Designing a nanobody against a methyltransferase DNA-binding domain

The target was the DNA binding domain-containing protein of the bacterial methylated-DNA-[protein]-cysteine S-methyltransferase family, possibly just one domain of it.

Target sequence: MSPLRTALYNTIRLIPRGKVATYGILAKHFHTSPRAIASMLAANTLLDTYPCYRIIHTDGRIGGYREWTEEKIRRLYADGIKTVWGKIDLWKHEFTKF

Starting nanobody (the binder), numbered sequentially along the chain: EVQLVESGGGLVQPGGSLRLSCTTSTSLLRFNTVGWYRQAPGKQRELVASISRGGRAHYADSMKGRFTISRDNARNTVFLEMNNLTTEDTAVYYCNALRIGPGLDVSAYWGQGTQVTVSS

Predicted starting complex, target first:
């Protein structure tokens, strides 16, 4: 696992249950693109250790592809995070203290 | 009215096995996912395993290799096979079903829970 991917995975551990972060804020933190962040997070197989399902789009959309979107929703639901019209309320749930 | 009924809990010695069942009052195909949560005394409820409508299983990292989730659509039943149980697995186990609408809004349905106690 690359040093950048390792750093990213350890950084998302800072996001507490009930909170989310955006691809955009992580991209700024690591001086890379949101697409690069998404690609590195897609390789994660340890979802409890590295909660990549807590990373969503800047506009509050869940993101992800097909079955991953449903799994993401299910895990966010387990965290106590509800969607309204397919979006998460970032005023309530956003975590930015990286 | 959607109802989920768990069964199969009980007292078991460390190293033992249990099979939990969750029977739904409607077709399992109406739900995007069905899964199992557990809550031990003094702890937050945690996801154990889930299974999608298409049969794809997902497990909490600590449960991999010991627990197996499966579904029987004909009997509207989801199973959790639990092996090599330890005292740390003692909890109330809850069945949960999620229906995810076109707008990605979630309707959630819960069973009443079944106690699993691992004790020597």
């Amino acid at each position: 696992m690359s040093p950048l991917r390792t750093a990213l995975y350890n950084t998302i551990r800072l996001i507490p249950r009930g909170k989310v972060a955006t691809y955009g804020i992580l991209a700024k933190h690591f001086h890379t693109s949101p697409r690069a962040i998404a690609s590195m997070l897609a390789a994660n197989t340890l979802l409890d250790t590295y909660p990549c399902y807590r990373i969503i789009h800047t506009d509050g959309r869940i993101g992800g592809y097909r079955e991953w979107t449903e799994e993401k929703i299910r895990r966010l639901y387990a965290d106590g995070i509800k969607t309204v019209w397919g979006k998460i309320d970032l005023w309530k749930h956003e975590f930015t203290k990286f | 009215e959607v109802q989920l009924v768990e069964s199969g809990g009980g007292l078991v010695q460390p190293g033992g096995s249990l099979r939990l069942s969750c029977t739904t009052s409607t077709s399992l195909l109406r739900f995007n996912t069905v899964g199992w949560y557990r809550q031990a005394p003094g702890k937050q409820r945690e996801l154990v395993a889930s299974i999608s409508r298409g049969g794809r299983a997902h497990y909490a990292d600590s449960m991999k290799g010991r627990f197996t989730i499966s579904r029987d659509n004909a009997r509207n039943t989801v199973f959790l096979e639990m092996n090599n149980l330890t005292t740390e697995d003692t909890a109330v186990y809850y069945c949960n079903a999620l229906r995810i609408g076109p707008g990605l809004d979630v309707s959630a349905y819960w069973g009443q829970g079944t106690q699993v106690t691992v004790s020597s």

Every structure and outcome below is a computer prediction, and none was measured in a laboratory.

Trial 1. The mutation p.Asn96Lys replaced an asparagine in the binder's CDR3 that only grazed the target's Tyr77. Predicted binding was sharply reduced relative to the starting design, which remained the current lead. The variant could not be placed reliably on the target. Lysine is long and positively charged, so it may have crowded the site or been repelled by the target's nearby Arg74.

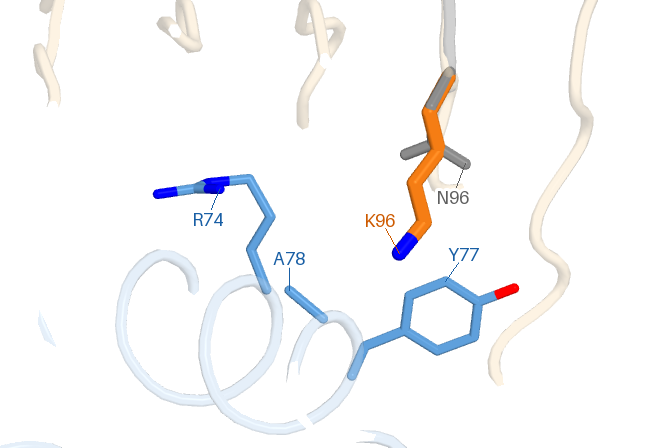
Close-up of p.Asn96Lys laid onto the earlier design's pose near Arg74, Tyr77 and Ala78, with the old side chain in gray, the new one in orange and target residues in blue. The close-ups each come from a single predicted structure, whose polar contacts are dashed; the discussion ignores those that don't recur across predictions.

Trial 2. Further along CDR3, p.Val106Ser changed a valine that lay against the target's Tyr77. The variant came out behind in the prediction and was dropped. No dependable binding pose emerged. Serine is smaller and polar, and it probably could not supply the nonpolar surface that valine had offered the tyrosine ring.

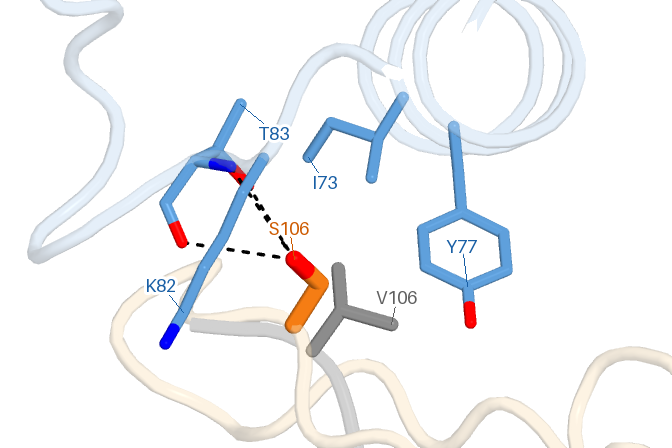
Close-up of p.Val106Ser with the target's Ile73, Tyr77, Lys82 and Thr83.

Trial 3. In CDR1, p.Phe31Ile altered a residue with no consistent target contact. Predicted affinity was higher, and this variant became the current lead. Ile31 also stayed clear of the target, but the binder's framework Tyr37 gained a hydrogen bond to the target's Arg74, and the binder's Leu47 traded contact with Arg75 for Ala78. The benefit was presumably indirect, perhaps through the shape of CDR1; the contacts at position 31 did not explain it.

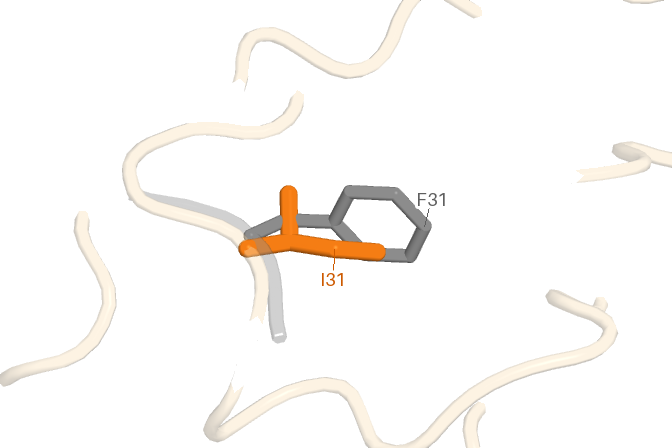
Close-up of p.Phe31Ile, with no target residue near enough to be drawn.

Trial 4. The mutation p.Leu98Ala shortened a CDR3 leucine that rested on the target's Arg74 and Tyr77. It was predicted to be very harmful and was discarded. The complex no longer had a well-defined pose. Leucine can cover both an aromatic ring and the hydrocarbon stem of an arginine, and alanine's single methyl group probably left that space unfilled.

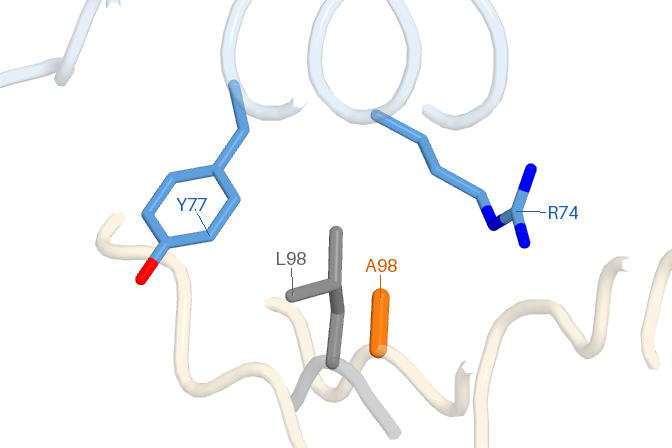
Close-up of p.Leu98Ala with the target's Arg74 and Tyr77.

Trial 5. With p.Leu104Val, the change fell on a CDR3 residue that touched the target's Ile62, Thr69 and Ile73 and made a backbone hydrogen bond to Thr83. Predicted binding was reduced, so the current lead stood. Val104 kept the hydrogen bond and the Ile73 contact but lost Ile62 and Thr69. Since both side chains are hydrophobic, the likely problem was valine's shorter reach.

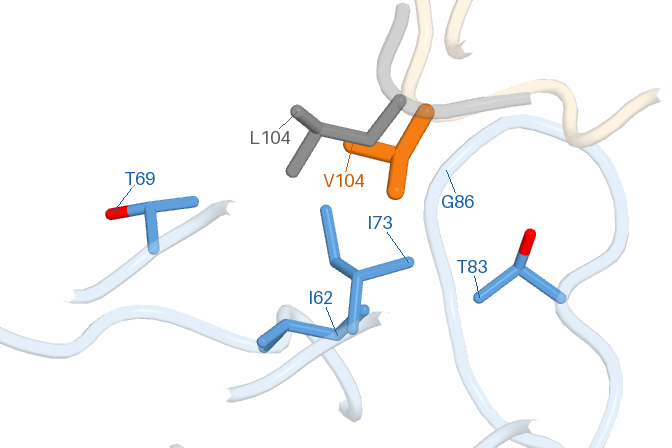
Close-up of p.Leu104Val with the target's Ile62, Thr69, Ile73, Thr83 and Gly86.

Trial 6. In CDR2, p.Arg56Lys exchanged an arginine that, in the current lead, just brushed the target's Glu67. Predicted binding was essentially unchanged, and the mutation was not adopted. Lys56 made equally marginal contact with Glu67. Swapping one long, positive side chain for another probably mattered little where the contact was so loose.

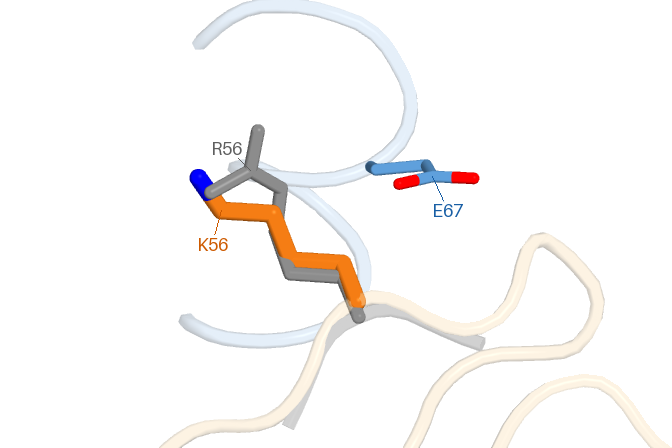
Close-up of p.Arg56Lys with the target's Glu67.

Trial 7. The mutation p.Leu98Asp put an acidic residue in place of the CDR3 leucine lying on the target's Arg74 and Tyr77. This variant came out far behind in the prediction and was set aside. Its position on the target was uncertain. Aspartate can pair with arginine, but it is short and costly to shield from water. As with alanine, the loss of nonpolar packing seemed the likely cause.

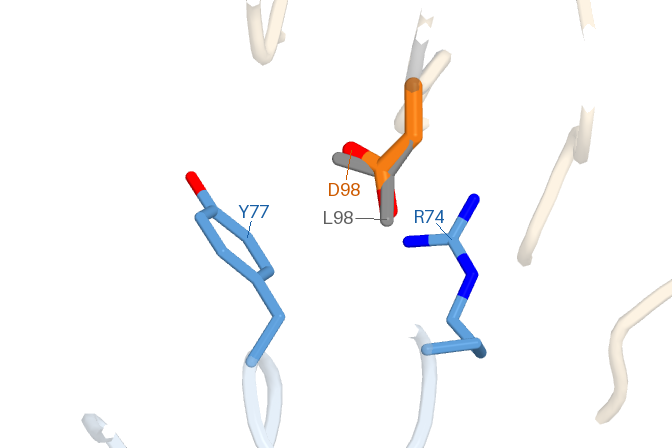
Close-up of p.Leu98Asp laid onto the earlier design's pose, with the target's Arg74 and Tyr77.

Trial 8. At the same site over the target's Arg74 and Tyr77, p.Leu98Trp introduced a large aromatic side chain. Predicted affinity was much lower, and Leu98 was retained. Again, no reliable pose was found. Tryptophan has ample nonpolar surface, but its rigid rings may not have fitted. Together, the substitutions suggested that this site needed leucine's size and shape as well as its hydrophobicity.

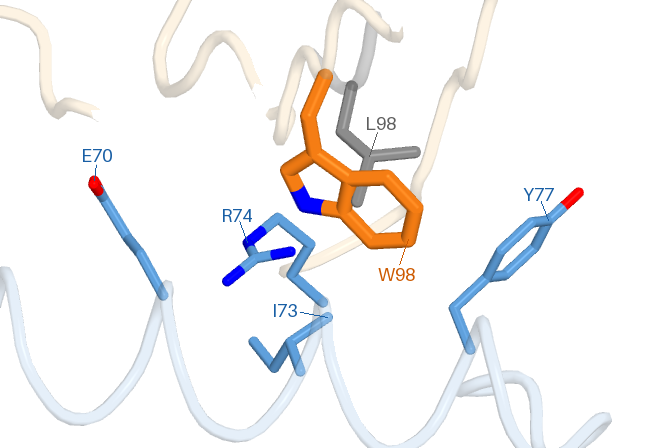
Close-up of p.Leu98Trp with the target's Glu70, Ile73, Arg74 and Tyr77.

Trial 9. The mutation p.Asn96Gly removed the side chain of a CDR3 residue that, in the current lead, hydrogen-bonded to the target's Arg74 through both side chain and backbone. Predicted binding was greatly reduced, and the variant was dropped. It had no trustworthy pose. Glycine lacks the amide and may also have loosened the base of the loop. With the lysine result, this pointed to a need for a compact, neutral hydrogen-bonding group.

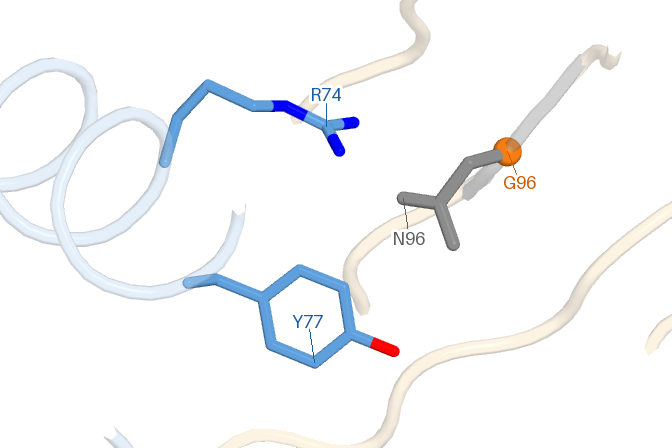
Close-up of p.Asn96Gly laid onto the earlier design's pose, with the target's Arg74 and Tyr77.

Trial 10. In CDR1, p.Asn32Val replaced an asparagine that sat against the target's Glu70 and hydrogen-bonded to it. The change was predicted to be strongly harmful and was not kept. The prediction failed to settle on a pose. Valine is similar in size, but its side chain cannot donate a hydrogen bond, so the glutamate probably lost a polar partner.

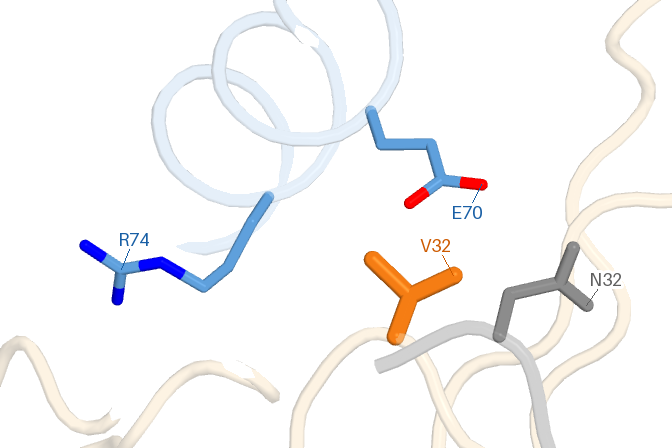
Close-up of p.Asn32Val with the target's Glu70 and Arg74.

Trial 11. The mutation p.Leu104Tyr changed the CDR3 leucine that touched the target's Ile62, Thr69 and Ile73 and bonded through its backbone to Thr83. The variant came out ahead in the prediction and became the current lead, with Ile31 carried along. Tyr104 preserved those interactions and also packed against Thr83 and Gly86. Elsewhere, the binder's Thr33 gained a hydrogen bond to Arg74 and its Val106 settled against Tyr77, while its Gln44 and Arg45 lost some contact with Arg17. The larger ring probably filled the patch more completely, which agreed with the poorer showing of valine.

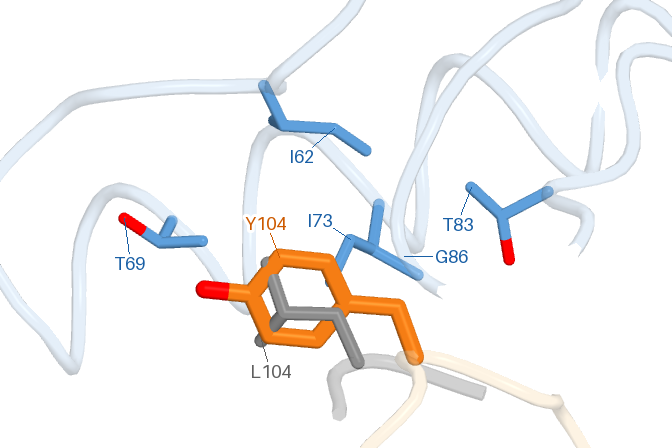
Close-up of p.Leu104Tyr with the target's Ile62, Thr69, Ile73, Thr83 and Gly86.

Trial 12. At the end of CDR1, p.Gly35Trp added a side chain where glycine made only faint contact with the target's Arg74. Predicted affinity fell steeply, and the current lead was unaffected. No convincing pose remained. A glycine with little contact can still matter by leaving room, and tryptophan probably obstructed the close approach of the target's helix.

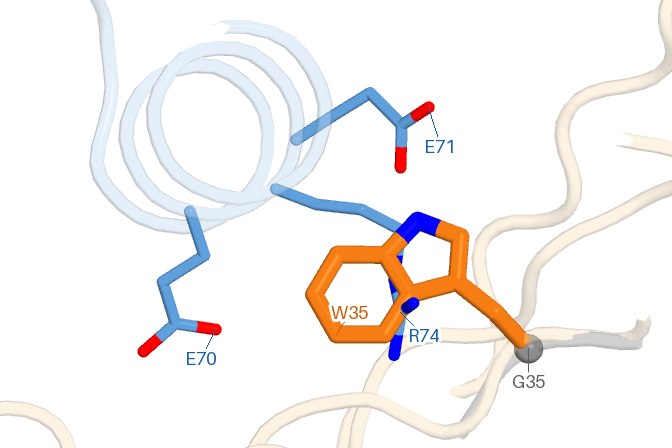
Close-up of p.Gly35Trp laid onto the earlier design's pose, with the target's Glu70, Glu71 and Arg74.

Trial 13. In CDR2, p.His58Asn replaced a histidine lying against the target's Glu71. Predicted binding was reduced, so His58 stayed. Asn58 still touched Glu71 and even added a hydrogen bond to it. The binder also gained hydrogen bonds to Arg17 and Tyr77, but its Leu47 lost Arg75 and its Tyr104 lost Gly86. The flat surface of a ring may have been worth more here than an extra polar bond.

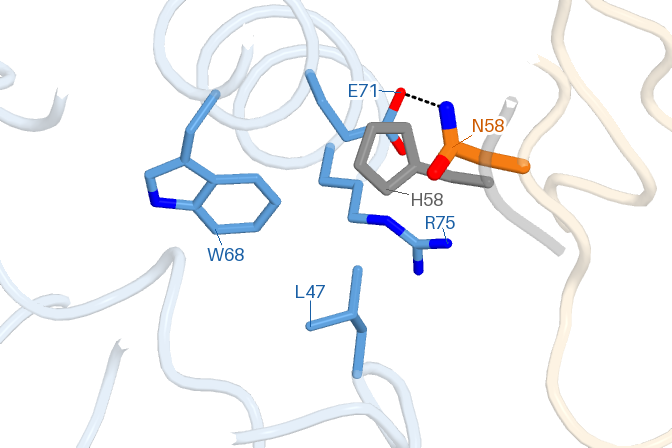
Close-up of p.His58Asn with the target's Leu47, Trp68, Glu71 and Arg75.

Trial 14. The mutation p.Val106Phe enlarged the CDR3 valine resting on the target's Tyr77. It was predicted to be harmful and was not carried forward. Phe106 reached both Ile73 and Tyr77, but among other shifts the binder's Tyr104 lost contact with Ile62 and Gly86. The ring may have pushed its neighbor out of place. Since serine had also fared worse, a modest nonpolar side chain appeared to suit this position.

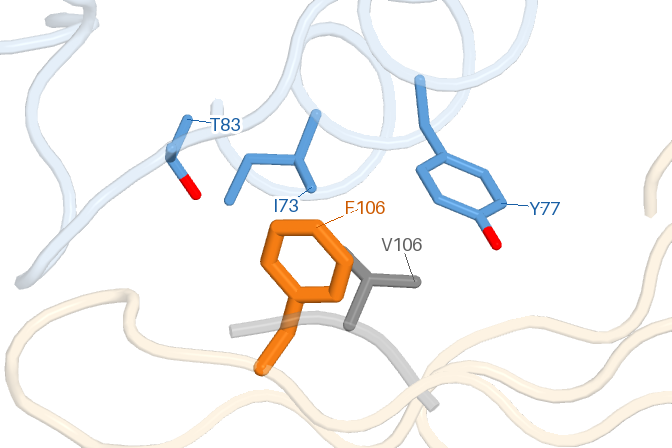
Close-up of p.Val106Phe with the target's Ile73, Tyr77 and Thr83.

Trial 15. With p.Gly54Thr, a side chain was added to a CDR2 glycine whose backbone hydrogen-bonded to the target's Glu67. The variant came out behind in the prediction and was dropped. Thr54 touched Glu67 and bonded to it through its side chain instead, while the binder's Tyr104 lost Ile62. These contacts gave no clear explanation, although a branched residue may have strained a turn that suited glycine.

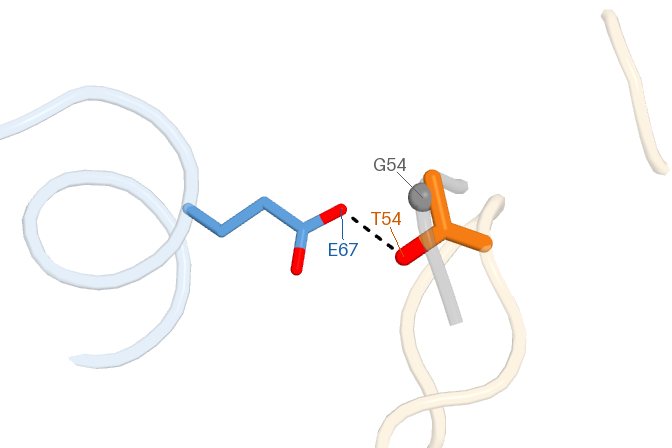
Close-up of p.Gly54Thr with the target's Glu67.

Trial 16. The mutation p.Gly35Phe placed a ring at the CDR1 glycine that scarcely reached the target's Arg74. Predicted binding was severely reduced, and Gly35 was kept. The binder moved to a different pose, with Phe35 against Tyr77 and a new salt bridge from its Arg53 to Glu70. Its Thr33 lost the hydrogen bonds to Arg74, and its Asn32 no longer packed against Glu70. As with tryptophan, the original pose apparently had no room for the bulk.

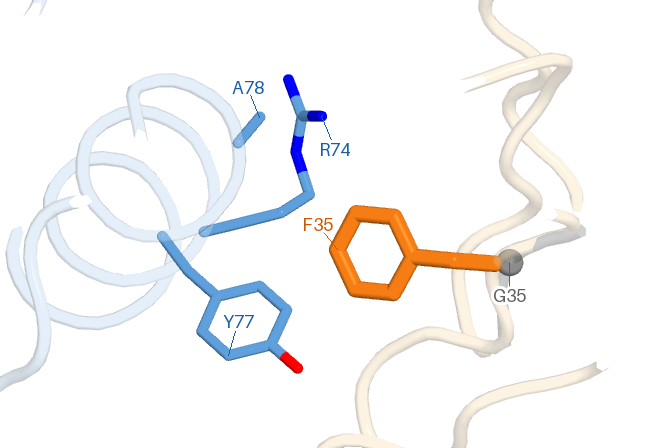
Close-up of p.Gly35Phe with the old binder laid onto the new pose, showing the target's Arg74, Tyr77 and Ala78.

Trial 17. In CDR3, p.Gly103His changed a glycine joined to the target's Gly86 by a hydrogen bond between the two backbones. Predicted affinity was lower, leaving the current lead in place. His103 kept that bond and added contact with Trp85. Despite some gains elsewhere, the binder's Tyr104 lost Ile62 and its Val106 lost Tyr77. Accommodating histidine may have bent the loop away from more useful packing.

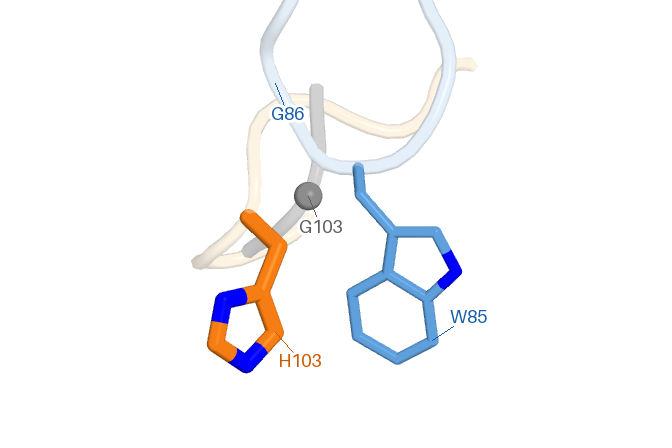
Close-up of p.Gly103His with the target's Trp85 and Gly86.

Trial 18. The mutation p.Thr33Trp replaced a CDR1 threonine that lay against the target's Arg74 and hydrogen-bonded to it through backbone and side chain. It was predicted to be harmful, and Thr33 was retained. Trp33 touched Glu71 and Arg74 without those bonds, and the pose shifted. The binder's Arg56 gained a salt bridge to Glu71, but its Tyr37 and Leu47 lost their interactions with Arg74. The large ring probably disrupted the arrangement around that arginine.

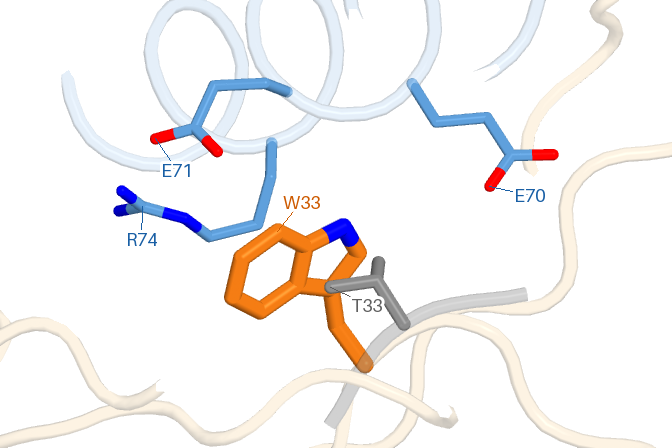
Close-up of p.Thr33Trp with the target's Glu70, Glu71 and Arg74.

Trial 19. In CDR2, p.His58Phe exchanged the histidine resting on the target's Glu71 for a nonpolar ring. Predicted binding was greatly improved, and the variant became the current lead. Phe58 kept the Glu71 contact and also reached the target's Trp68. The binder's Ser50 gained packing against Arg74, while its Thr33 lost packing against Arg74 and its Leu98 against Tyr77. Contact with the tryptophan was the likely benefit, consistent with the decline when asparagine removed the ring.

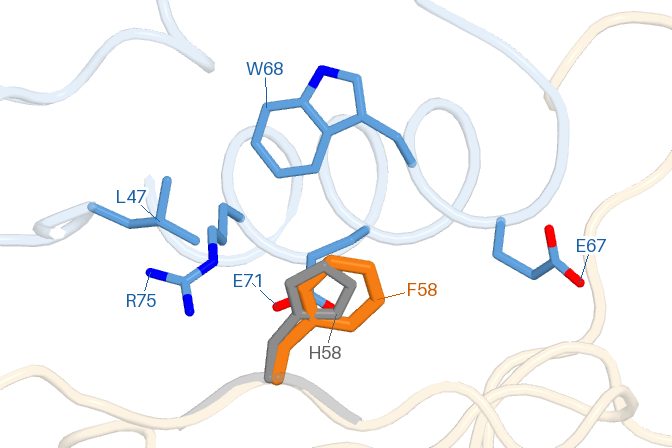
Close-up of p.His58Phe with the target's Leu47, Glu67, Trp68, Glu71 and Arg75.

The best design overall was p.Phe31Ile + p.His58Phe + p.Leu104Tyr. It came out far ahead of the starting nanobody in the prediction, with a confidently modelled interface.

Final sequence: EVQLVESGGGLVQPGGSLRLSCTTSTSLLRINTVGWYRQAPGKQRELVASISRGGRAFYADSMKGRFTISRDNARNTVFLEMNNLTTEDTAVYYCNALRIGPGYDVSAYWGQGTQVTVSS

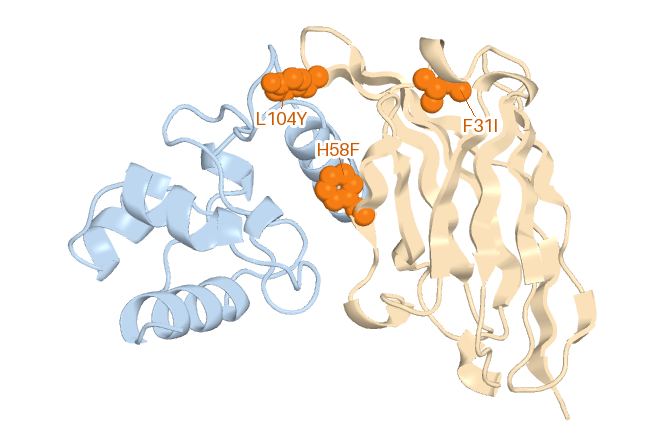
The whole final complex, with the target in pale blue, the binder in pale orange and the side chains that differ from the start as orange spheres.

The predictions favored a binder fitted closely along the target's helical stretch from Glu67 to Ala78. At its center, Arg74 was hydrogen-bonded by the binder's Thr33, Tyr37 and Asn96, and covered by Leu47, Ser50 and Leu98. The preferred residues there were small and polar at binder positions 33 and 96, leucine at 98 and glycine at 35. The target's Glu70 appeared to want a hydrogen-bond donor such as Asn32, and its Tyr77 a modest nonpolar partner such as Val106.

Aromatic rings were favored on either side of this center: phenylalanine at binder position 58, against the target's Trp68 and Glu71, and tyrosine at 104, against Ile62, Thr69, Ile73, Thr83 and Gly86. Isoleucine was preferred to phenylalanine at position 31 despite making no steady contact, and position 56 accepted arginine or lysine. The binder's Asp61 and Ile100 also contributed contacts, but were never varied.

The predictions argued against bulky rings at binder positions 33, 35, 98 and 106, against lysine at 96 or aspartate at 98, and against trimming the side chains at 58, 96, 98, 104 and 106. They also favored leaving the loop glycines at 54 and 103 alone. A new contact was often a poor bargain when the packing and hydrogen bonds around it were lost.